# A nanobody against a Dyadobacter ester cyclase

A tyrosine projects from a helix of this ester cyclase from Dyadobacter, with a proline-containing loop to one side and largely hydrophobic strands to the other. Around it sits the nanobody examined here.

The target sequence, possibly a single domain: MENLNQQCAVGFIEDIWNMGRFEKLSNYLHADFRDHSLPKFCQNRFGLILYLKAVKKELRHHTSIEELTCEGELVVIRFSLLSSRRDSQQDEKSVVRGYRYLRMRENKIIDHWEMIQSIKPCAPSDASLALAS

The starting nanobody: EVQLVESGGGLVQTGDSLRLSCAASGSTDFIKVYAWFRQAPGKQRELVARVRFDGSIDYADFAKVRFTISRDTAKQTVYLQMSSLRPEDTAVYYCAVNRLLLPYWGQGTQVTVSS

Predicted structure:
């Protein structure tokens, strides 16, 4: 049986995070969406767009889904995100590893939590974990 | 880009107090965590304290009683109040933030505690 919540979560990563197709945002995010990993005044859909535009302005990045688990209204994505700074000529790359927890409603994402496990080649793992949201 | 500037370090005696400051400037939107780390000679850099954007705070065990982290969001400044200083607190203290999935570090400020 094809899982509509799984399709939505994958599309969110591909269309929004990877491709920046923000005109498609309402296909993936519920109207009452909150990103609990952003400051309170910018946790809605508009706030997420502002955040992702800032990320894309400063980084070239691509998210790979390493594992996806869908149980009921919860989707958990284990991801890796390869990034490099746009202002660097040295092609310095980082890998961010972590999880995205997505609560689903009406086959759209209504809540998002981000847990960063590591950032390589950032500070040692303790420092990376201490700076995670 | 975020620039972090630590201040308030120095030479003090056992039992003294110090207040470290870290001013963040540049692009300070979307900072999710402010933290203090320290590194003593020959040791690994270790977390002292952190405060998240939602106000939640964590301390290392050695800091729980004697140190207090706080933040002035209007000034984009984070503080570390250190009390009852001991020689083993001697280290370079670093301010750090997480912004846009990237860590940023200050240059550090030296704290030296003499007996």
């Amino acid at each position: 049986m094809e899982n509509l919540n799984q399709q939505c979560a994958v599309g969110f990563i591909e269309d929004i995070w990877n491709m920046g197709r923000f005109e498609k945002l309402s296909n993936y995010l519920h109207a009452d969406f909150r990103d609990h990993s952003l400051p309170k005044f910018c946790q809605n859909r508009f706030g997420l767009i502002l955040y992702l535009k800032a990320v894309k302005k400063e980084l070239r990045h691509h998210t790979s889904i390493e594992e996806l688990t869908c149980e009921g209204e919860l989707v958990v994505i284990r991801f890796s995100l390869l990034s490099s700074r746009r202002d660097s000529q040295q092609d310095e790359k980082s890998v961010v590893r972590g999880y995205r927890y997505l609560r689903m409603r009406e086959n759209k994402i209504i809540d998002h939590w981000e847990m960063i496990q590591s950032i390589k080649p950032c500070a040692p793992s303790d420092a990376s974990l201490a700076l995670a949201s | 880009e975020v620039q972090l500037v630590e201040s308030g370090g120095g030479l003090v005696q056992t039992g003294d107090s110090l207040r470290l400051s870290c001013a963040a400037s540049g692009s300070t939107d979307f900072i999710k965590v402010y933290a203090w780390f320290r590194q003593a000679p020959g040791k690994q850099r270790e977390l002292v304290a952190r405060v998240r954007f939602d106000g939640s705070i964590d301390y290392a065990d050695f800091a729980k009683v004697r140190f207090t982290i706080s933040r002035d969001t209007a000034k984009q400044t984070v503080y570390l109040q250190m009390s009852s200083l001991r020689p083993e607190d001697t280290a370079v203290y670093y301010c750090a933030v997480n912004r846009l999935l990237l860590p940023y570090w200050g240059q550090g400020t030296q704290v030296t505690v003499s007996s």

All structures are computed, and each change in binding is a prediction model's assessment of the interface, with nothing measured. Numbering runs sequentially along each chain, without an antibody scheme. Mutations are always in the nanobody, and each variant is built on and compared with the working design, the best so far.

## The helix face and the neighboring loop

What does F30→L do in CDR1, where the phenylalanine rests against the target's C42, L50, Y51 and A54? It is predicted to diminish binding sharply. The model finds no reliable placement for the nanobody, so new contacts cannot be read. Leucine is hydrophobic too, but may cover too little of the space between helix and loop in this setting.

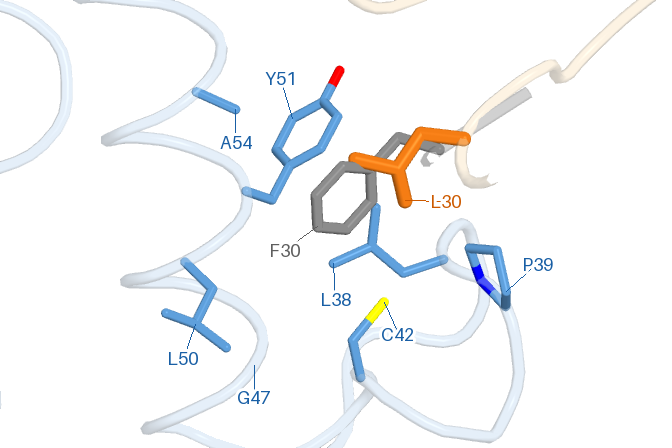
F30→L beside the target's C42, L50, Y51 and A54, with the old side chain gray, the new one orange and target residues blue. In every panel, a dashed line is a polar contact in that particular model; the text follows the consensus of the predictions, so the two can differ.

How does F53→T fare in CDR2, where the ring lies along the target's S37, L38 and P39? Predicted affinity increases, and this becomes the working design. T53 hydrogen-bonds to the backbone of target S37. The nanobody's K32 gives up its own bond to that backbone and gains one to target Y51, while its F30 trades target L50 for F41. A small polar residue probably suits the loop's exposed backbone better than a bulky ring.

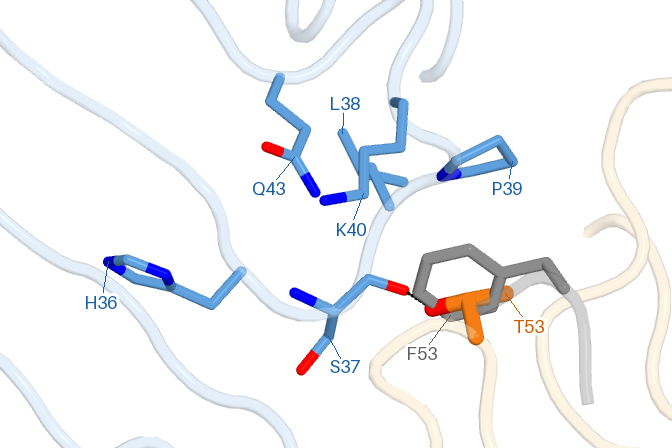
F53→T beside the target's S37, L38 and P39.

## CDR3 between helix and strands

What follows from L101→A, which shortens a side chain touching the target's L81? The variant scores far below the working design, with no dependable binding position. Alanine presumably cannot reach the hydrophobic strand surface that leucine covers.

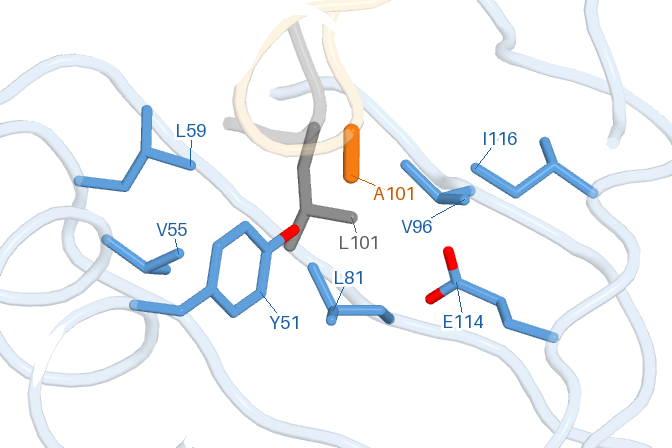
L101→A with the target's Y51, L59, L81 and V96.

Consider D29→E with L100→A. D29 has no consistent target contact, while L100 lies across the target's Y51, A54, V55 and E58. How does the pair compare? It is inferior by the score. E29 also makes no lasting contact, and A100 retains only target A54 and V55. Several other contacts go, including the nanobody's T53 hydrogen bond, while its framework meets the target's tail. Reduced coverage of the helix is a plausible cause, though the mutations are not separated.

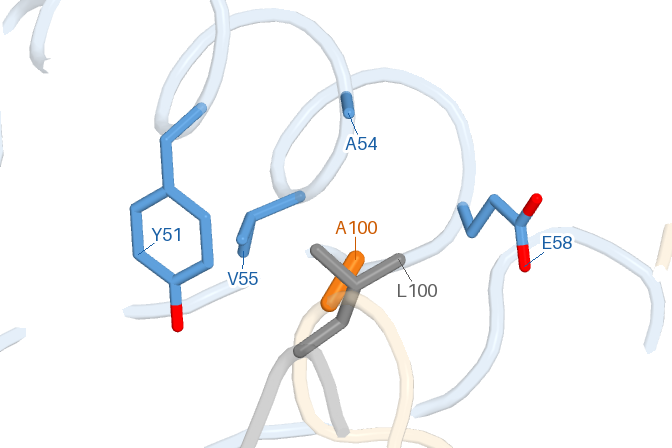
L100→A against the target's Y51, A54, V55 and E58.

What if L100→A, on that same helix patch, is paired with R50→A, at a CDR2 residue that only grazes target I116? Predicted affinity decreases steeply, and the complex has no trustworthy arrangement. The fall exceeds that of the previous pair, so the nanobody's R50 may matter more than its faint contact suggests, perhaps by supporting nearby loops.

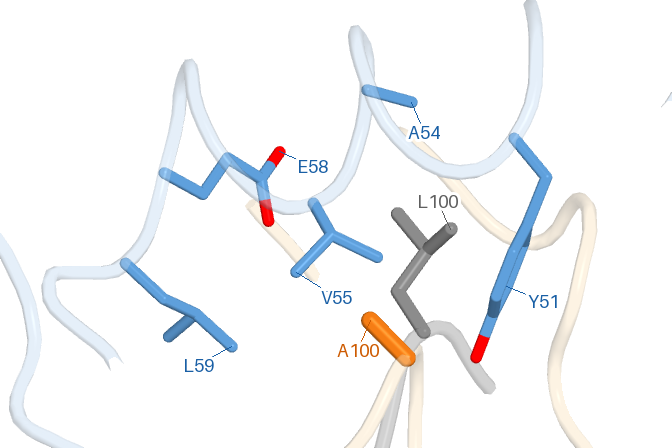
L100→A with the target's helix residues Y51, A54, V55 and E58.

The nanobody's R99 forms a salt bridge with target E58, and its L101 touches target L81. What is the effect of R99→K with L101→F? The variant is far inferior by the score, and its placement is too uncertain to interpret. Lysine keeps the charge but changes the salt bridge geometry, and a rigid ring may crowd leucine's space. Either could be responsible.

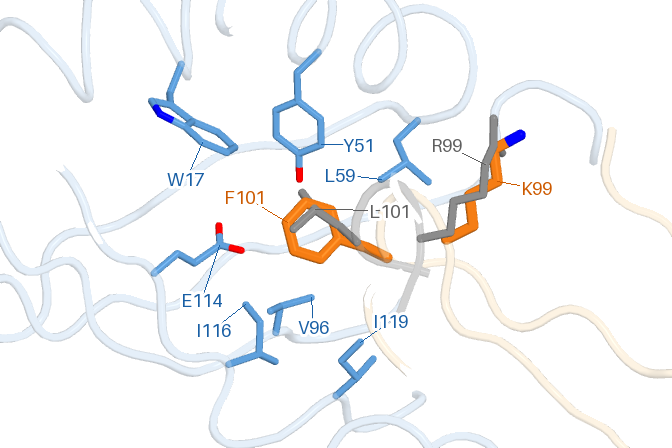
L101→F and R99→K with target residues including W17, Y51, L59 and I116.

## Contacts across the site

F30 now meets the target's F41, C42, Y51 and A54, and the nanobody's P103 meets target I119. Where does F30→L with P103→I stand? Predicted affinity is essentially unchanged, so the working design stays. L30 retains only target Y51, while I103 touches target I119 and L129. The added hydrophobic contact might offset the missing ring, or T53 might make leucine more tolerable than before. Position 30 evidently does not need phenylalanine in every setting.

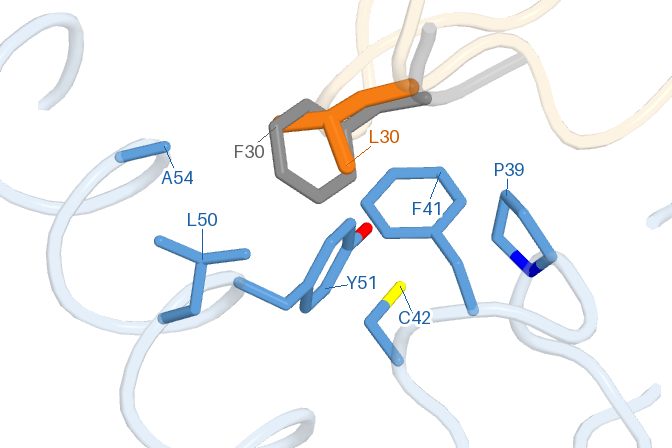
F30→L beside the target's F41, C42, Y51 and A54.

K32 touches the target's S37 and L38, hydrogen-bonds to its Y51 and forms a salt bridge with its E114, while L102 rests on target L59. What do K32→Q and L102→V do together? They are predicted to boost binding, and both are carried forward. Q32 loses the salt bridge but hydrogen-bonds to target Y51 and the S37 backbone, and V102 still reaches target L59. The nanobody's E1 also no longer sits near the like charge of target E58. A neutral amide may fit here better than a charge that is costly to strip of water, but neither mutation can take sole credit.

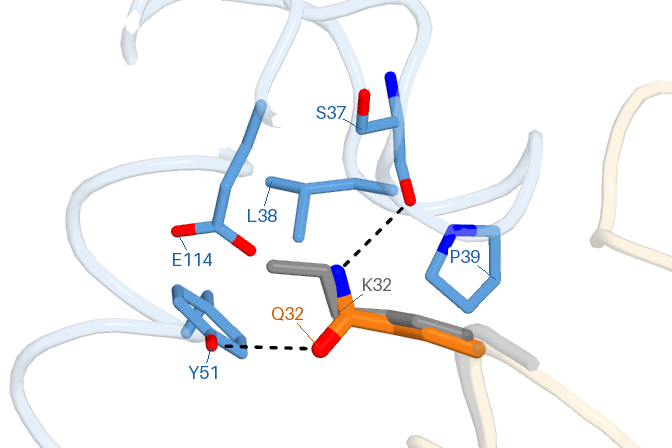
K32→Q among the target's S37, L38, Y51 and E114.

How does the interface respond to F30→Y with L100→V, at two residues that flank the target's Y51 and A54? Predicted affinity decreases greatly. Y30 keeps those partners but loses target F41 and C42, whereas V100 keeps all of leucine's partners. The nanobody's E1 again approaches target E58. The added hydroxyl may be unwelcome near the loop, or valine may fit the helix less snugly, and the pair cannot distinguish these explanations.

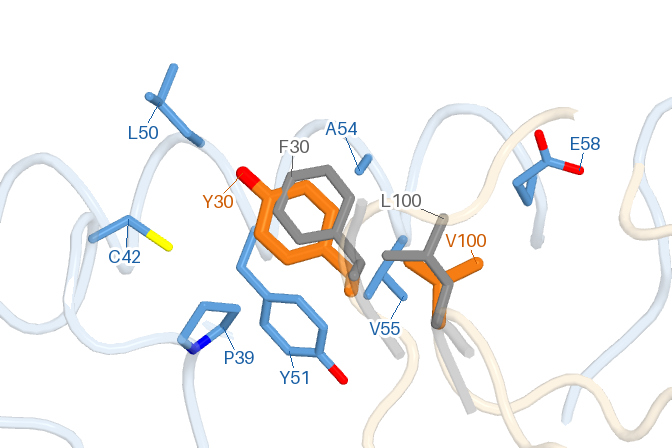
F30→Y and L100→V along the target's C42, Y51, A54, V55 and E58.

## CDR3, from base to tip

What comes of A96→R, at a position with no persistent target contact? The variant scores about level with the working design and is not adopted. R96 just brushes target I119, probably too lightly to matter.

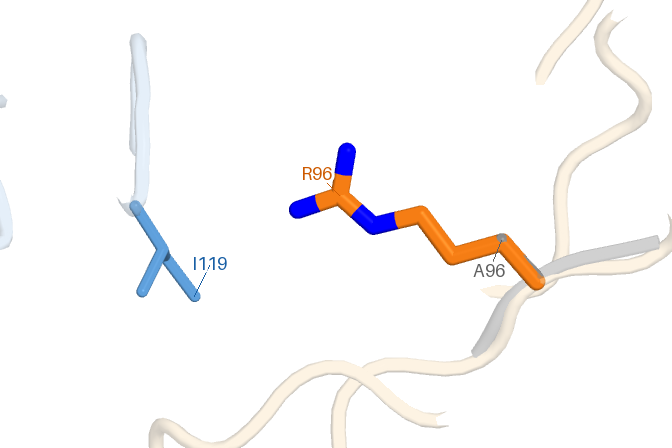
A96→R near the target's I119.

What about L100→I, exchanging the leucine on target Y51, A54, V55 and E58 for its isomer? This is predicted to diminish binding severely. I100 holds only target A54 and V55, and the nanobody's F30 exchanges target F41 for L50. Since size and hydrophobicity barely change, shape is the likely cause. Isoleucine, like valine, branches next to the backbone, which may hinder its fit or alter the loop.

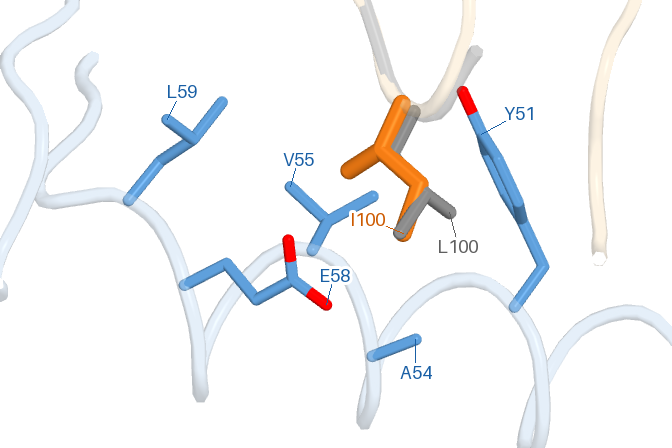
L100→I against the target's Y51, A54, V55 and E58.

How does A96→R, at that noncontacting position, perform with P103→Y, which replaces the proline on target I119? The pair is superior by the score and becomes the working design. R96 has no stable partner, and Y103 stays against target I119. The nanobody's F30 regains target L50, while its Q32 loses the bond to target Y51. Because A96→R alone was neutral, tyrosine probably drives the gain, perhaps through its broader surface, although the two could cooperate.

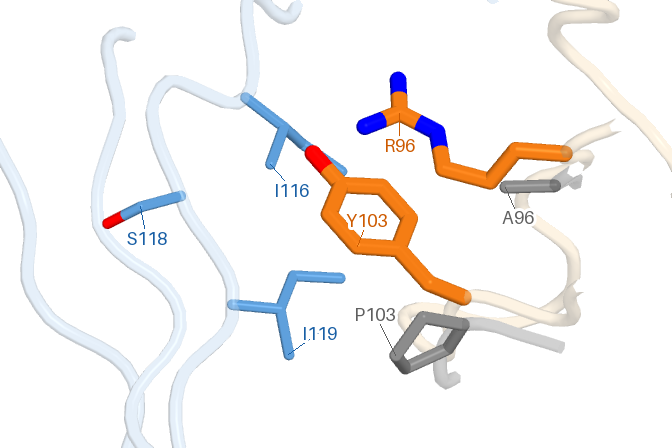
P103→Y and A96→R near the target's I116, S118 and I119.

The nanobody's I31 lightly contacts target P39, and its L101 now touches target W17 and L81. What happens with I31→M and L101→M? The variant scores far below the working design. The nanobody shifts, M31 has no steady partner, and M101 meets target L59 and V96 instead. T53 also loses its hydrogen bond to the target loop. Flexible methionine may anchor CDR3 less precisely, but the change at 31 could contribute.

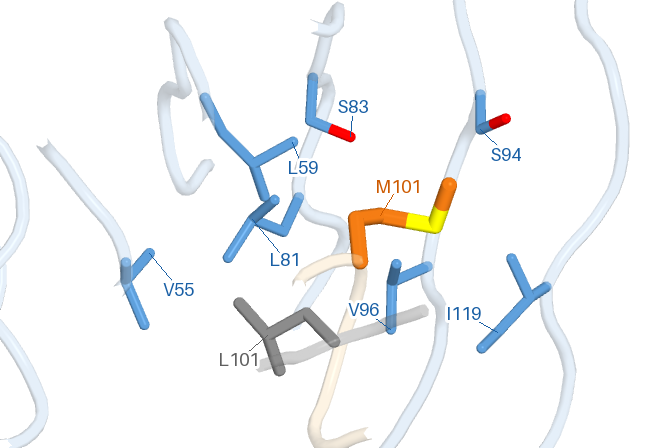
L101→M among the target's V55, L59, L81 and V96.

F30 spans the target's F41, C42, L50, Y51 and A54, with L101 still on target W17 and L81. What is expected of F30→L with L101→G? Predicted affinity decreases drastically, leaving no credible docked position. Glycine removes the side chain and loosens the loop, and the earlier alanine result suggests this could suffice, though losing the ring may add to it.

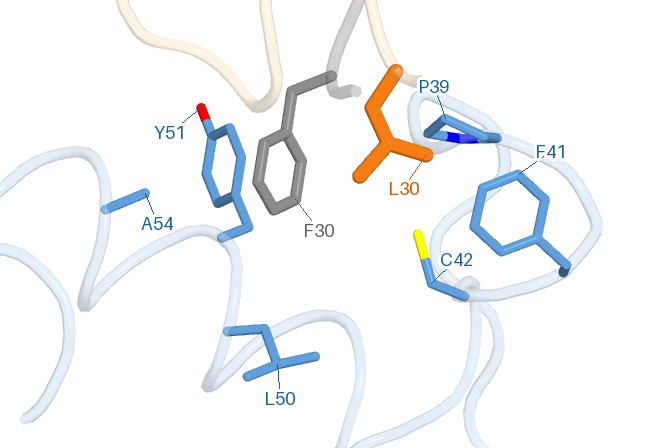
F30→L with the target's F41, C42, L50, Y51 and A54.

How does L101→R compare, placing a charge where leucine meets target W17 and L81? It is predicted to diminish binding. R101 touches target W17 and L59, hydrogen-bonds to target Y51 and forms a salt bridge with target E114. However, it loses target L81 and approaches the target's positively charged R100. Repulsion and the cost of burying a charge probably outweigh the new bonds.

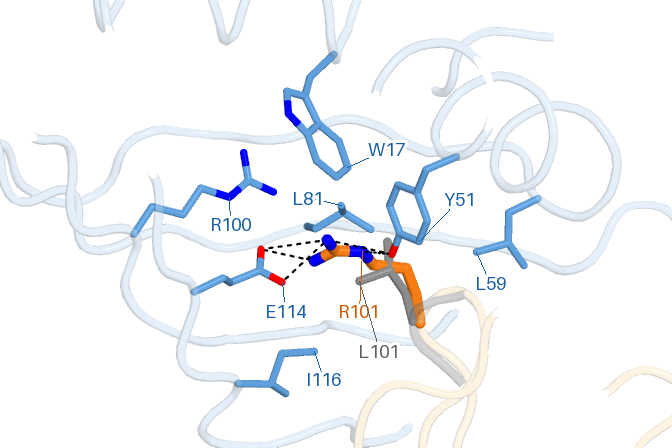
L101→R among the target's W17, Y51, L81, R100 and E114.

## The complete interface

The best design carries K32→Q, F53→T, A96→R, L102→V and P103→Y. It scores far above the starting nanobody, and its interface is predicted with confidence.

Its sequence: EVQLVESGGGLVQTGDSLRLSCAASGSTDFIQVYAWFRQAPGKQRELVARVRTDGSIDYADFAKVRFTISRDTAKQTVYLQMSSLRPEDTAVYYCRVNRLLVYYWGQGTQVTVSS

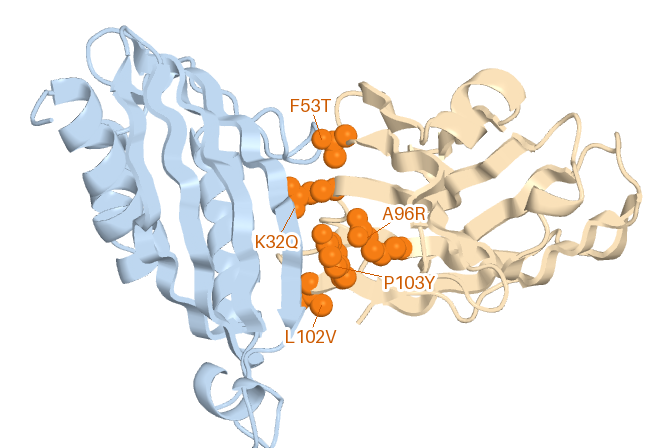
The final complex, with the target pale blue, the nanobody pale orange and side chains that differ from the start as orange spheres.

The predictions favor a closely fitted hydrophobic core on the nanobody: F30 between the target's loop and helix, L100 across target Y51, A54, V55 and E58, and L101 against target W17 and L81. Around it, they favor neutral hydrogen-bonding residues, T53 and Q32, at the target's S37 backbone, and an aromatic Y103 on target I119. V102 is enough to reach target L59, though it and Q32 were tested only together. R99 retains its salt bridge to target E58, while position 96 appears permissive.

The predictions argue against shrinking L101 or making it arginine, and against branching near the backbone at 100. Replacing F30 is risky, with just one combination tolerating it. An extra salt bridge appears to be a poor trade for hydrophobic fit at the center of this site.